The target is a PqqD family protein from Polynucleobacter.

Target sequence: MSNYYEINSPHVISESLGGETVIINLQTGTYHNLNGNSSRVWQALTRPVDLDTLVDAVRCAPPVQERPDLQRALAFFLESLLAQELVRIAIKPEQVESLDVIDLSSLELICESYTDMQDLLGLDPIHEVDPQAGWPNKIQTPPA

Starting minibinder: SSPEERRREAAKRFARPMIRKVFRAVLAGQEDRGEMERRLARTRREVEEFAAGDPEIKEQLLRLMDLTAESFAELLASQ

Backbone model:
């Protein structure tokens, strides 16, 4: 039994910007930036997709990564998106379609998260209000 | 990095303060629609000036601005 993931519309909005993705989560009052590799994975989540389908679609530039490495990186990334309510568990589609190839330059899948709008929404800030600082994000993928 | 890459990174950094300005404009609109419209117009001019040499970045930022304003307005109306 595998989970299907999809972008948490309409609560999450996003726009491509220079090959990266800017995301706003209206439910949590947070906003995020996905690096180029993460942005390419994100584009696949506009429809329900499971981990195996993502792994099958990914082609990683040199060095070629083994399937278990791809699976762990993508699973970790999906889990972080789910924890931040950027994606949700979707109903399995009746017709499962393959994805276009997802070309990645590495398995560095980064989501930077910022929380300075939460004060304006009346949500719990972690620290003092500082528009240049975000809440600590313990789910963020380590940098390369 | 390329001048193109640098410009796009700068546009990314612009998007964060733009999102905040748009939300504050929509929030102001709960009390004064004229103030909201003036703030959104100022933000639109800033995007157009910032991205004047890059039509693709301009279009992306303007789409983000409009979508953000509509979504925040809908969110606040539902509260």

All structures and binding effects here come from computed models of the complex, not from measurements.

## Step 1: S71W

Replacing S71 in binder helix 3 with tryptophan increased predicted affinity. The serine had rested against target I13 and L26. The indole kept both, reached target H11, V12 and I24, and hydrogen-bonded to the backbone of target P10, while binder helix 1 added contacts with target Y31 and M117. Broader coverage of this mostly nonpolar patch probably helped, and the variant became the current lead.

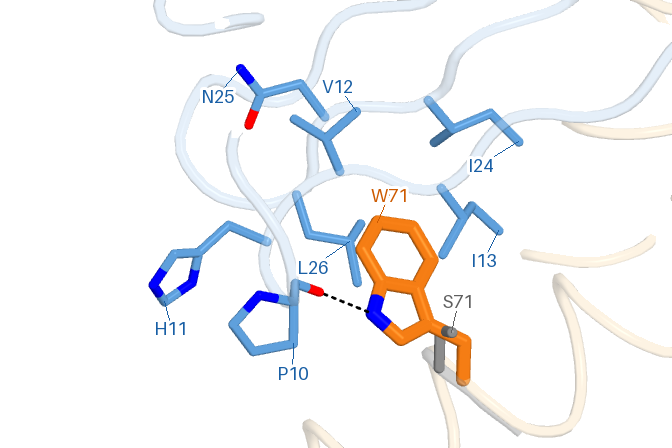
S71W near target P10, H11, I13 and L26, with the old side chain gray, the new one orange and target residues blue. Dashes in these pictures mark polar contacts in a single prediction; the text counts only contacts that most of the models share.

## Step 2: F23V, L27F and I57L

Together, F23V, L27F and I57L were expected to hurt binding badly. In helix 1, F23 had covered target L26, M117, L120 and L121, and L27 had met target L120; farther along the binder, I57 had touched target L17. None of the new side chains held a lasting contact, and the binder shifted. Losing the F23 ring is a plausible cause, though it was not isolated.

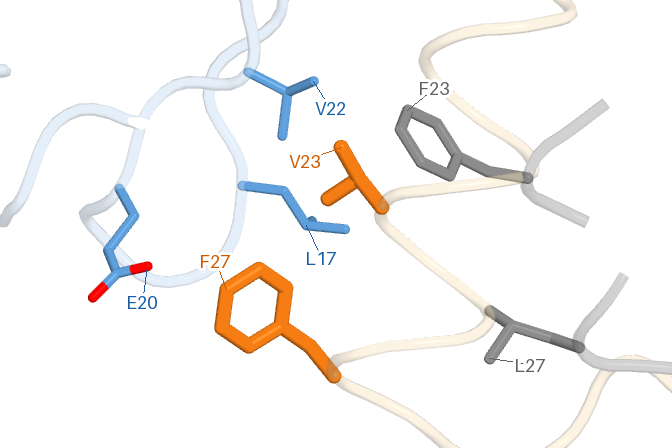
F23V and L27F, with the old binder superposed on the new pose and target L17, E20 and V22 drawn.

## Step 3: R16V and R20K

Predicted affinity fell sharply with R16V and R20K, both in helix 1. R16 had lain along target Y31 and Y114 and formed a salt bridge with target D116, whereas valine only grazed Y31. K20 paired with D116 but lacked the arginine's hydrogen bond to that residue's backbone and its salt bridge to target D119. This site seemed to suit arginine's reach and branched hydrogen-bonding tip.

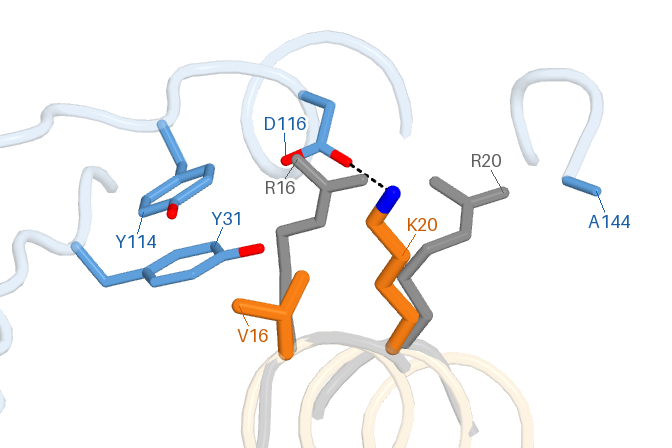
R16V and R20K near target Y31, Y114 and D116, with the old binder superposed on the new pose.

## Step 4: A15M, R63Q and L75Y

Combining A15M in helix 1 with R63Q and L75Y in helix 3 gave a much weaker predicted binder. Methionine reached target L17 and V22, where alanine had made little contact. Q63 stayed against target E15 without the salt bridge, and Y75 stayed on target L26. Binder I19 and R20 each lost some packing, so the bulkier residue 15 may have propped helix 1 away from the surface.

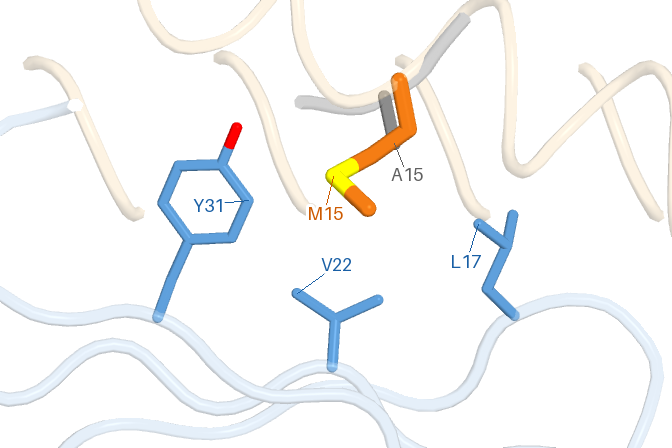
A15M beside target L17, V22 and Y31.

## Step 5: I19V and R24E

The helix 1 pair I19V and R24E was expected to help, and both were carried into the current lead. Valine kept the isoleucine's partners, target I24, Y31 and M117, and glutamate touched target L120 as arginine had. Binder R20 actually lost some packing, so the contacts did not explain the gain, and neither replacement could be credited alone.

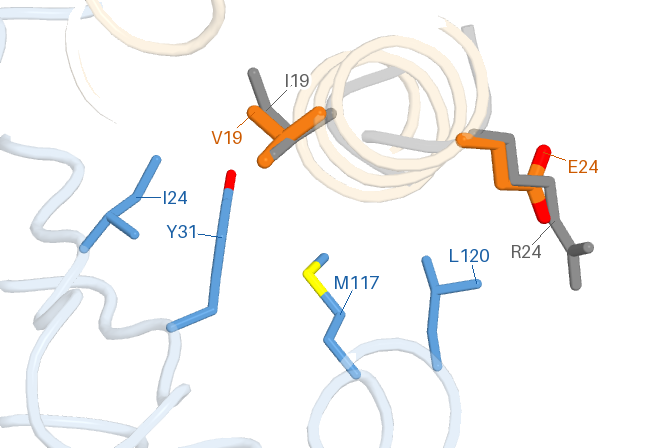
I19V and R24E with target I24, Y31, M117 and L120.

## Step 6: F23M

F23M in helix 1 left predicted affinity about the same. The ring had contacted target L26 and M117; methionine kept M117 and exchanged L26 for target L120, while binder W71 lost its hydrogen bond to target P10. A long, flexible hydrophobic side chain could apparently stand in for the aromatic one. The current lead kept phenylalanine.

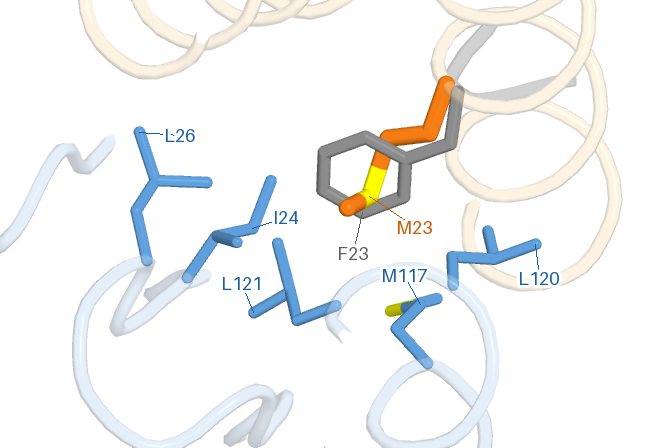
F23M among target L26, M117, L120 and L121.

## Step 7: R20V, E24W and Q60H

With R20V and E24W in helix 1 and Q60H in helix 3, predicted affinity dropped steeply. The binder could not be placed reliably, leaving the new contacts unknown. In the current lead, R20 and E24 lay against target L120, and R20 and Q60 hydrogen-bonded to the target backbone at D116 and G18, respectively. Such bonds depend on length and geometry, which the replacements may have failed to match.

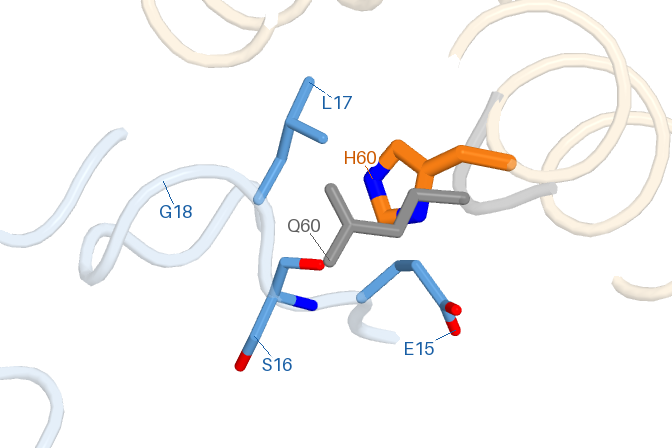
Q60H beside target E15, S16, L17 and G18.

## Step 8: A11S and R16E

The variant carrying A11S and R16E in helix 1 was expected to be a far weaker binder. It had no trustworthy docked arrangement. Serine put a hydroxyl where alanine had met the nonpolar target L17, and glutamate reversed the charge that had paired with target D116. The reversal seemed the likelier cause, although the two were not separated.

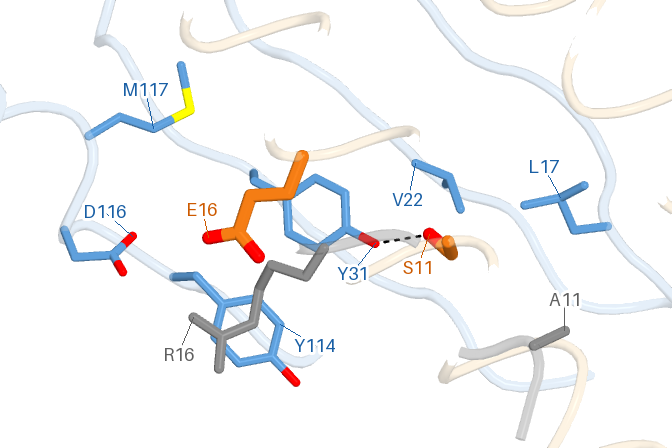
A11S and R16E with target L17, Y31, Y114 and D116.

## Step 9: A15L, F23M and I57L

A large decrease in predicted affinity followed A15L, F23M and I57L, and the binding mode became uncertain. Since F23M alone had been tolerated, suspicion fell on the other replacements or on the combination. Leucine may have been too large for the space between binder A15 and target L17 and Y31, or I57L may have disturbed the packing against L17.

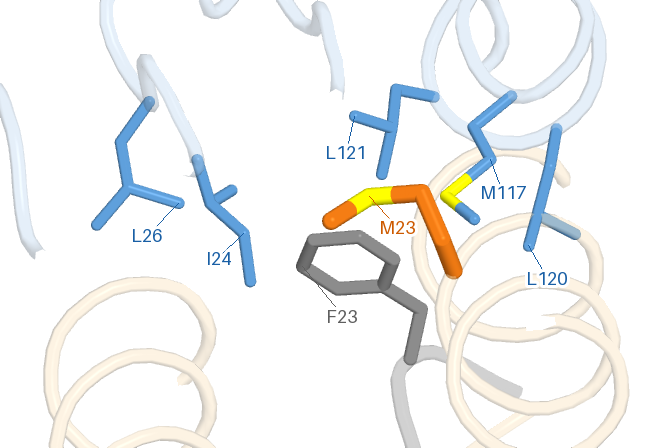
F23M near target L26, M117 and L120, with the variant superposed on the earlier design's pose.

## Step 10: A15V, V19W and L75I

A15V and V19W in helix 1, with L75I in helix 3, were expected to hurt severely. No dependable model of the complex emerged. V19 had fitted among target I24, Y31 and M117, one turn from binder A15, and L75 had rested on target L26. Enlarging neighbouring residues on the contact face of helix 1 probably crowded the interface.

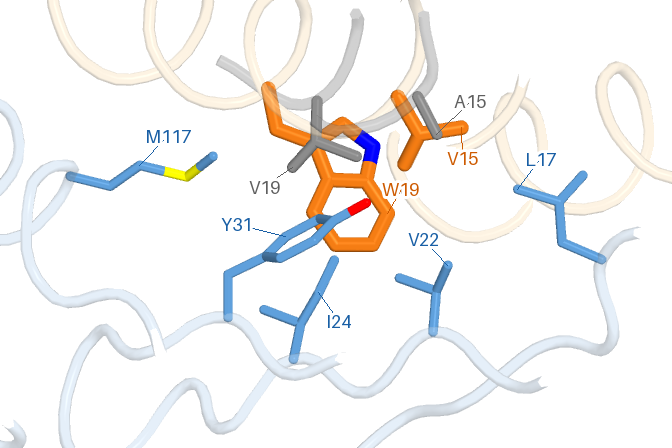
A15V and V19W near target L17, I24, Y31 and M117, with the variant superposed on the earlier design's pose.

## Step 11: R20H

On its own, R20H in helix 1 decreased predicted affinity. Arginine had hydrogen-bonded to the backbone of target D116 and leaned on target L120. Histidine touched target D116 and M117 but made no such bond. The shorter, mostly neutral ring was presumably a poorer match for this acidic stretch.

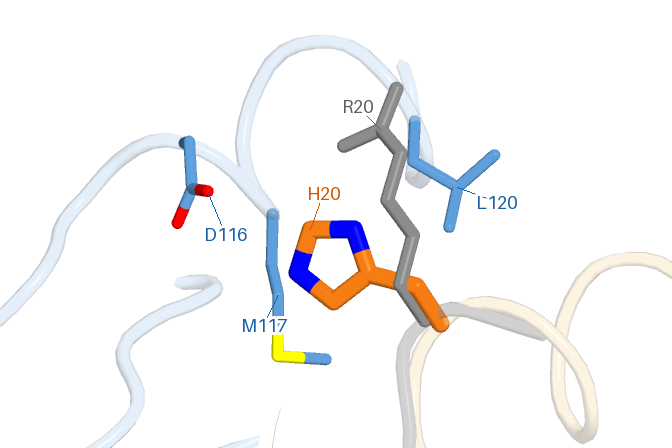
R20H with target D116, M117 and L120.

## Step 12: R20G, I57V and R63Q

The set R20G, I57V and R63Q produced a much weaker predicted binder. Glycine gave up the helix 1 hydrogen bond to target D116, V57 no longer held target L17, and Q63 in helix 3 only brushed target E15, formerly a salt-bridge partner. Every replacement shortened a contacting side chain, and glycine may also have destabilized its helix.

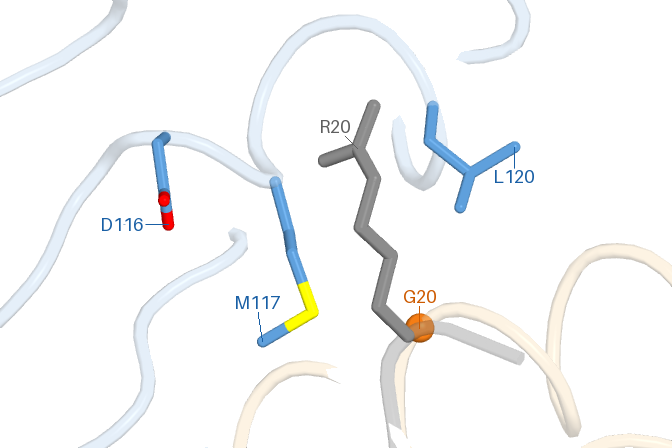
R20G with target D116, M117 and L120.

## Step 13: L75H

Near the end of helix 3, L75H made little difference to predicted affinity and was not kept. Histidine lay against target L26 just as leucine had. That a more polar ring served about equally well suggested a partly exposed position with loose requirements.

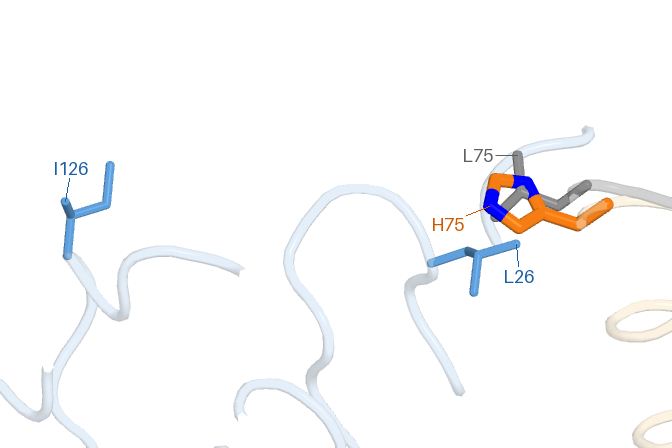
L75H near target L26 and I126.

## Step 14: R16L

R16L alone, in helix 1, greatly decreased predicted affinity and left the binder without a reliable placement. Leucine could in principle pack against target Y31, Y114 and M117, as arginine had, but it is shorter and cannot form the salt bridge to target D116. This was the clearest evidence that R16 mattered, and it agreed with the variants carrying valine or glutamate there.

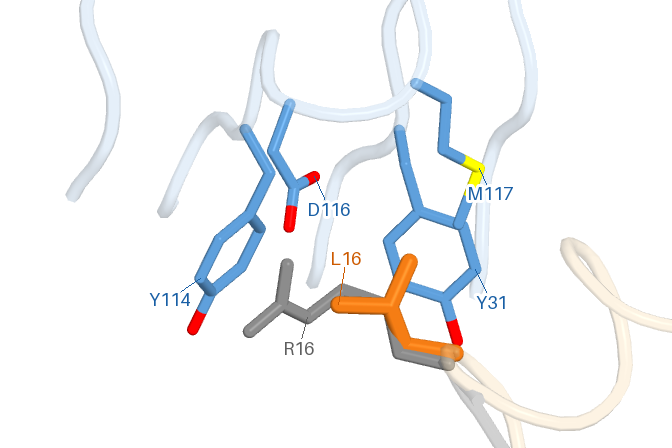
R16L near target Y31, Y114, D116 and M117, with the variant superposed on the earlier design's pose.

## Step 15: A15I, E24L and L64F

Binding was expected to suffer heavily from A15I and E24L in helix 1 plus L64F in helix 3. The modelled complex was too uncertain to interpret. E24 had touched target L120, and L64 had sat on target E15 and V22, close to where binder A15 approached target L17. Added bulk over these strands may have been the trouble; every variant enlarging A15 had fared poorly, though always alongside other replacements.

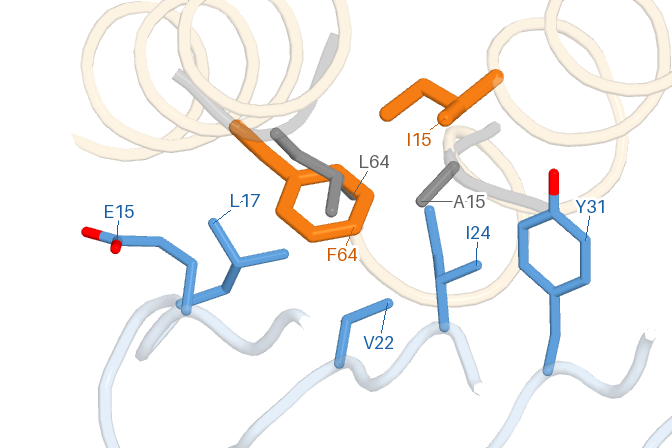
A15I and L64F with target E15, L17, V22 and Y31.

## Step 16: R63D

Predicted affinity was essentially unchanged by R63D in helix 3, and the current lead kept arginine. Aspartate still touched target E15, but the salt bridge gave way to like charges in close proximity. The bridge therefore seemed to contribute little, perhaps because it was exposed to solvent. That also made R63Q an unlikely main cause of the losses in steps 4 and 12.

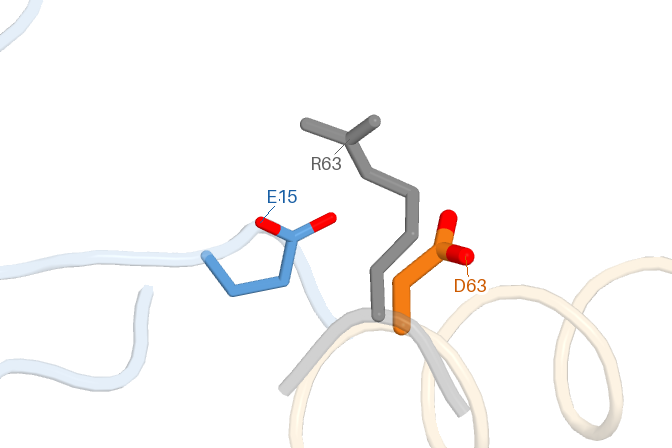
R63D beside target E15.

## Step 17: R6E, W71S and F72L

R6E in helix 1, with W71S and F72L in helix 3, increased predicted affinity, and the variant became the current lead. Residue 6 had no persistent target contact before or after. Restoring S71 kept target I13 but gave up target L26 and the hydrogen bond to target P10. L72 now met L26, whereas F72 had touched target L121.

Tryptophan had helped when F72 was its neighbour, so its value may have depended on context, with leucine now covering L26 instead. An effect of R6E on overall charge or helix stability could not be excluded.

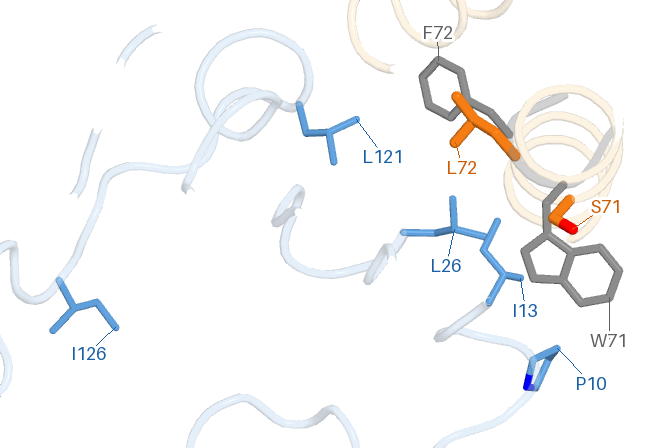
W71S and F72L with target P10, I13, L26 and L121.

## Step 18: A11V, R16W and V19F

The helix 1 replacements A11V, R16W and V19F were expected to make a far weaker binder. No credible binding geometry was found. Tryptophan removed the charge that had paired with target D116, while the other two added bulk where small side chains had met target L17 and the target patch of I24, Y31 and M117. Losing R16 might have been enough, with crowding a possible further cost.

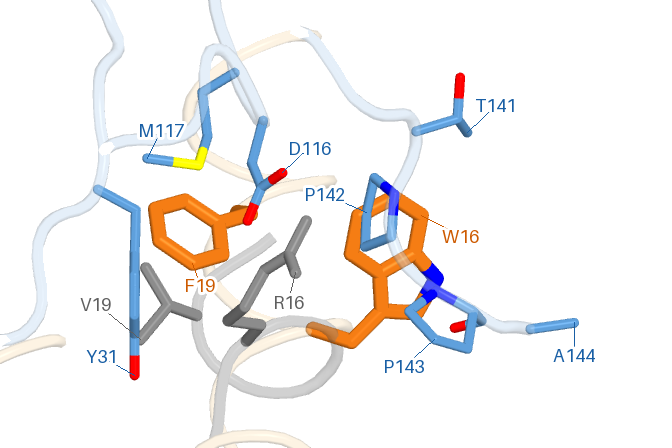
R16W and V19F near target Y31, D116 and M117, with the variant superposed on the earlier design's pose.

## The final design

The best design overall came from step 17. It differed from the start by R6E, I19V, R24E and F72L, had a confidently modelled interface, and was expected to be a much stronger binder.

Final sequence: SSPEEERREAAKRFARPMVRKVFEAVLAGQEDRGEMERRLARTRREVEEFAAGDPEIKEQLLRLMDLTAESLAELLASQ

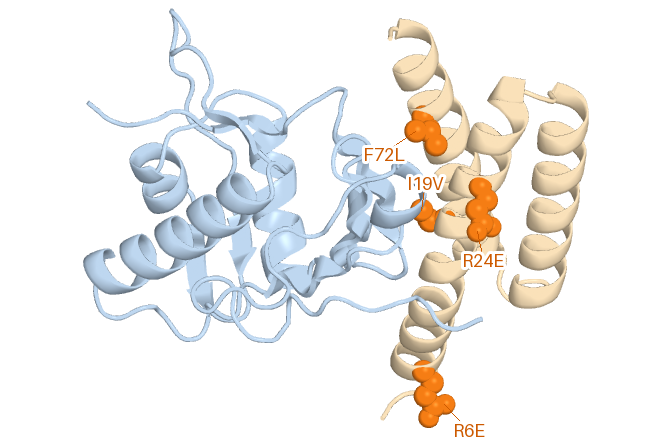
The final complex, with the target pale blue, the binder pale orange and side chains that differ from the start as orange spheres.

## What this target wants

The predictions favored a binder laying helices 1 and 3 across a hydrophobic surface bordered by acidic residues. The clearest preference was arginine at binder position 16, lying against target Y31 and Y114 and pairing with D116. Arginine was also favored at 20, where it reached the target's D116 backbone and D119 side chain.

For nonpolar packing, the models favored a compact aliphatic residue at binder position 19, against target I24, Y31 and M117, and phenylalanine or methionine at 23, against target M117 and nearby leucines. In the best design, binder A11 and L61 met target L17, L64 met target V22, L67 met target I13, and L72 met target L26, while Q60 bonded to the target G18 backbone and R8 and K12 paired with target E20. None of those positions was varied alone.

Binder positions 63 and 75 were more forgiving, and both tryptophan and serine at 71 appeared in improved designs. The predictions argued against replacing R16 or R20 and, on the less direct evidence of combined replacements, against shrinking residue 23 to valine, enlarging A15 or putting an aromatic ring at 19.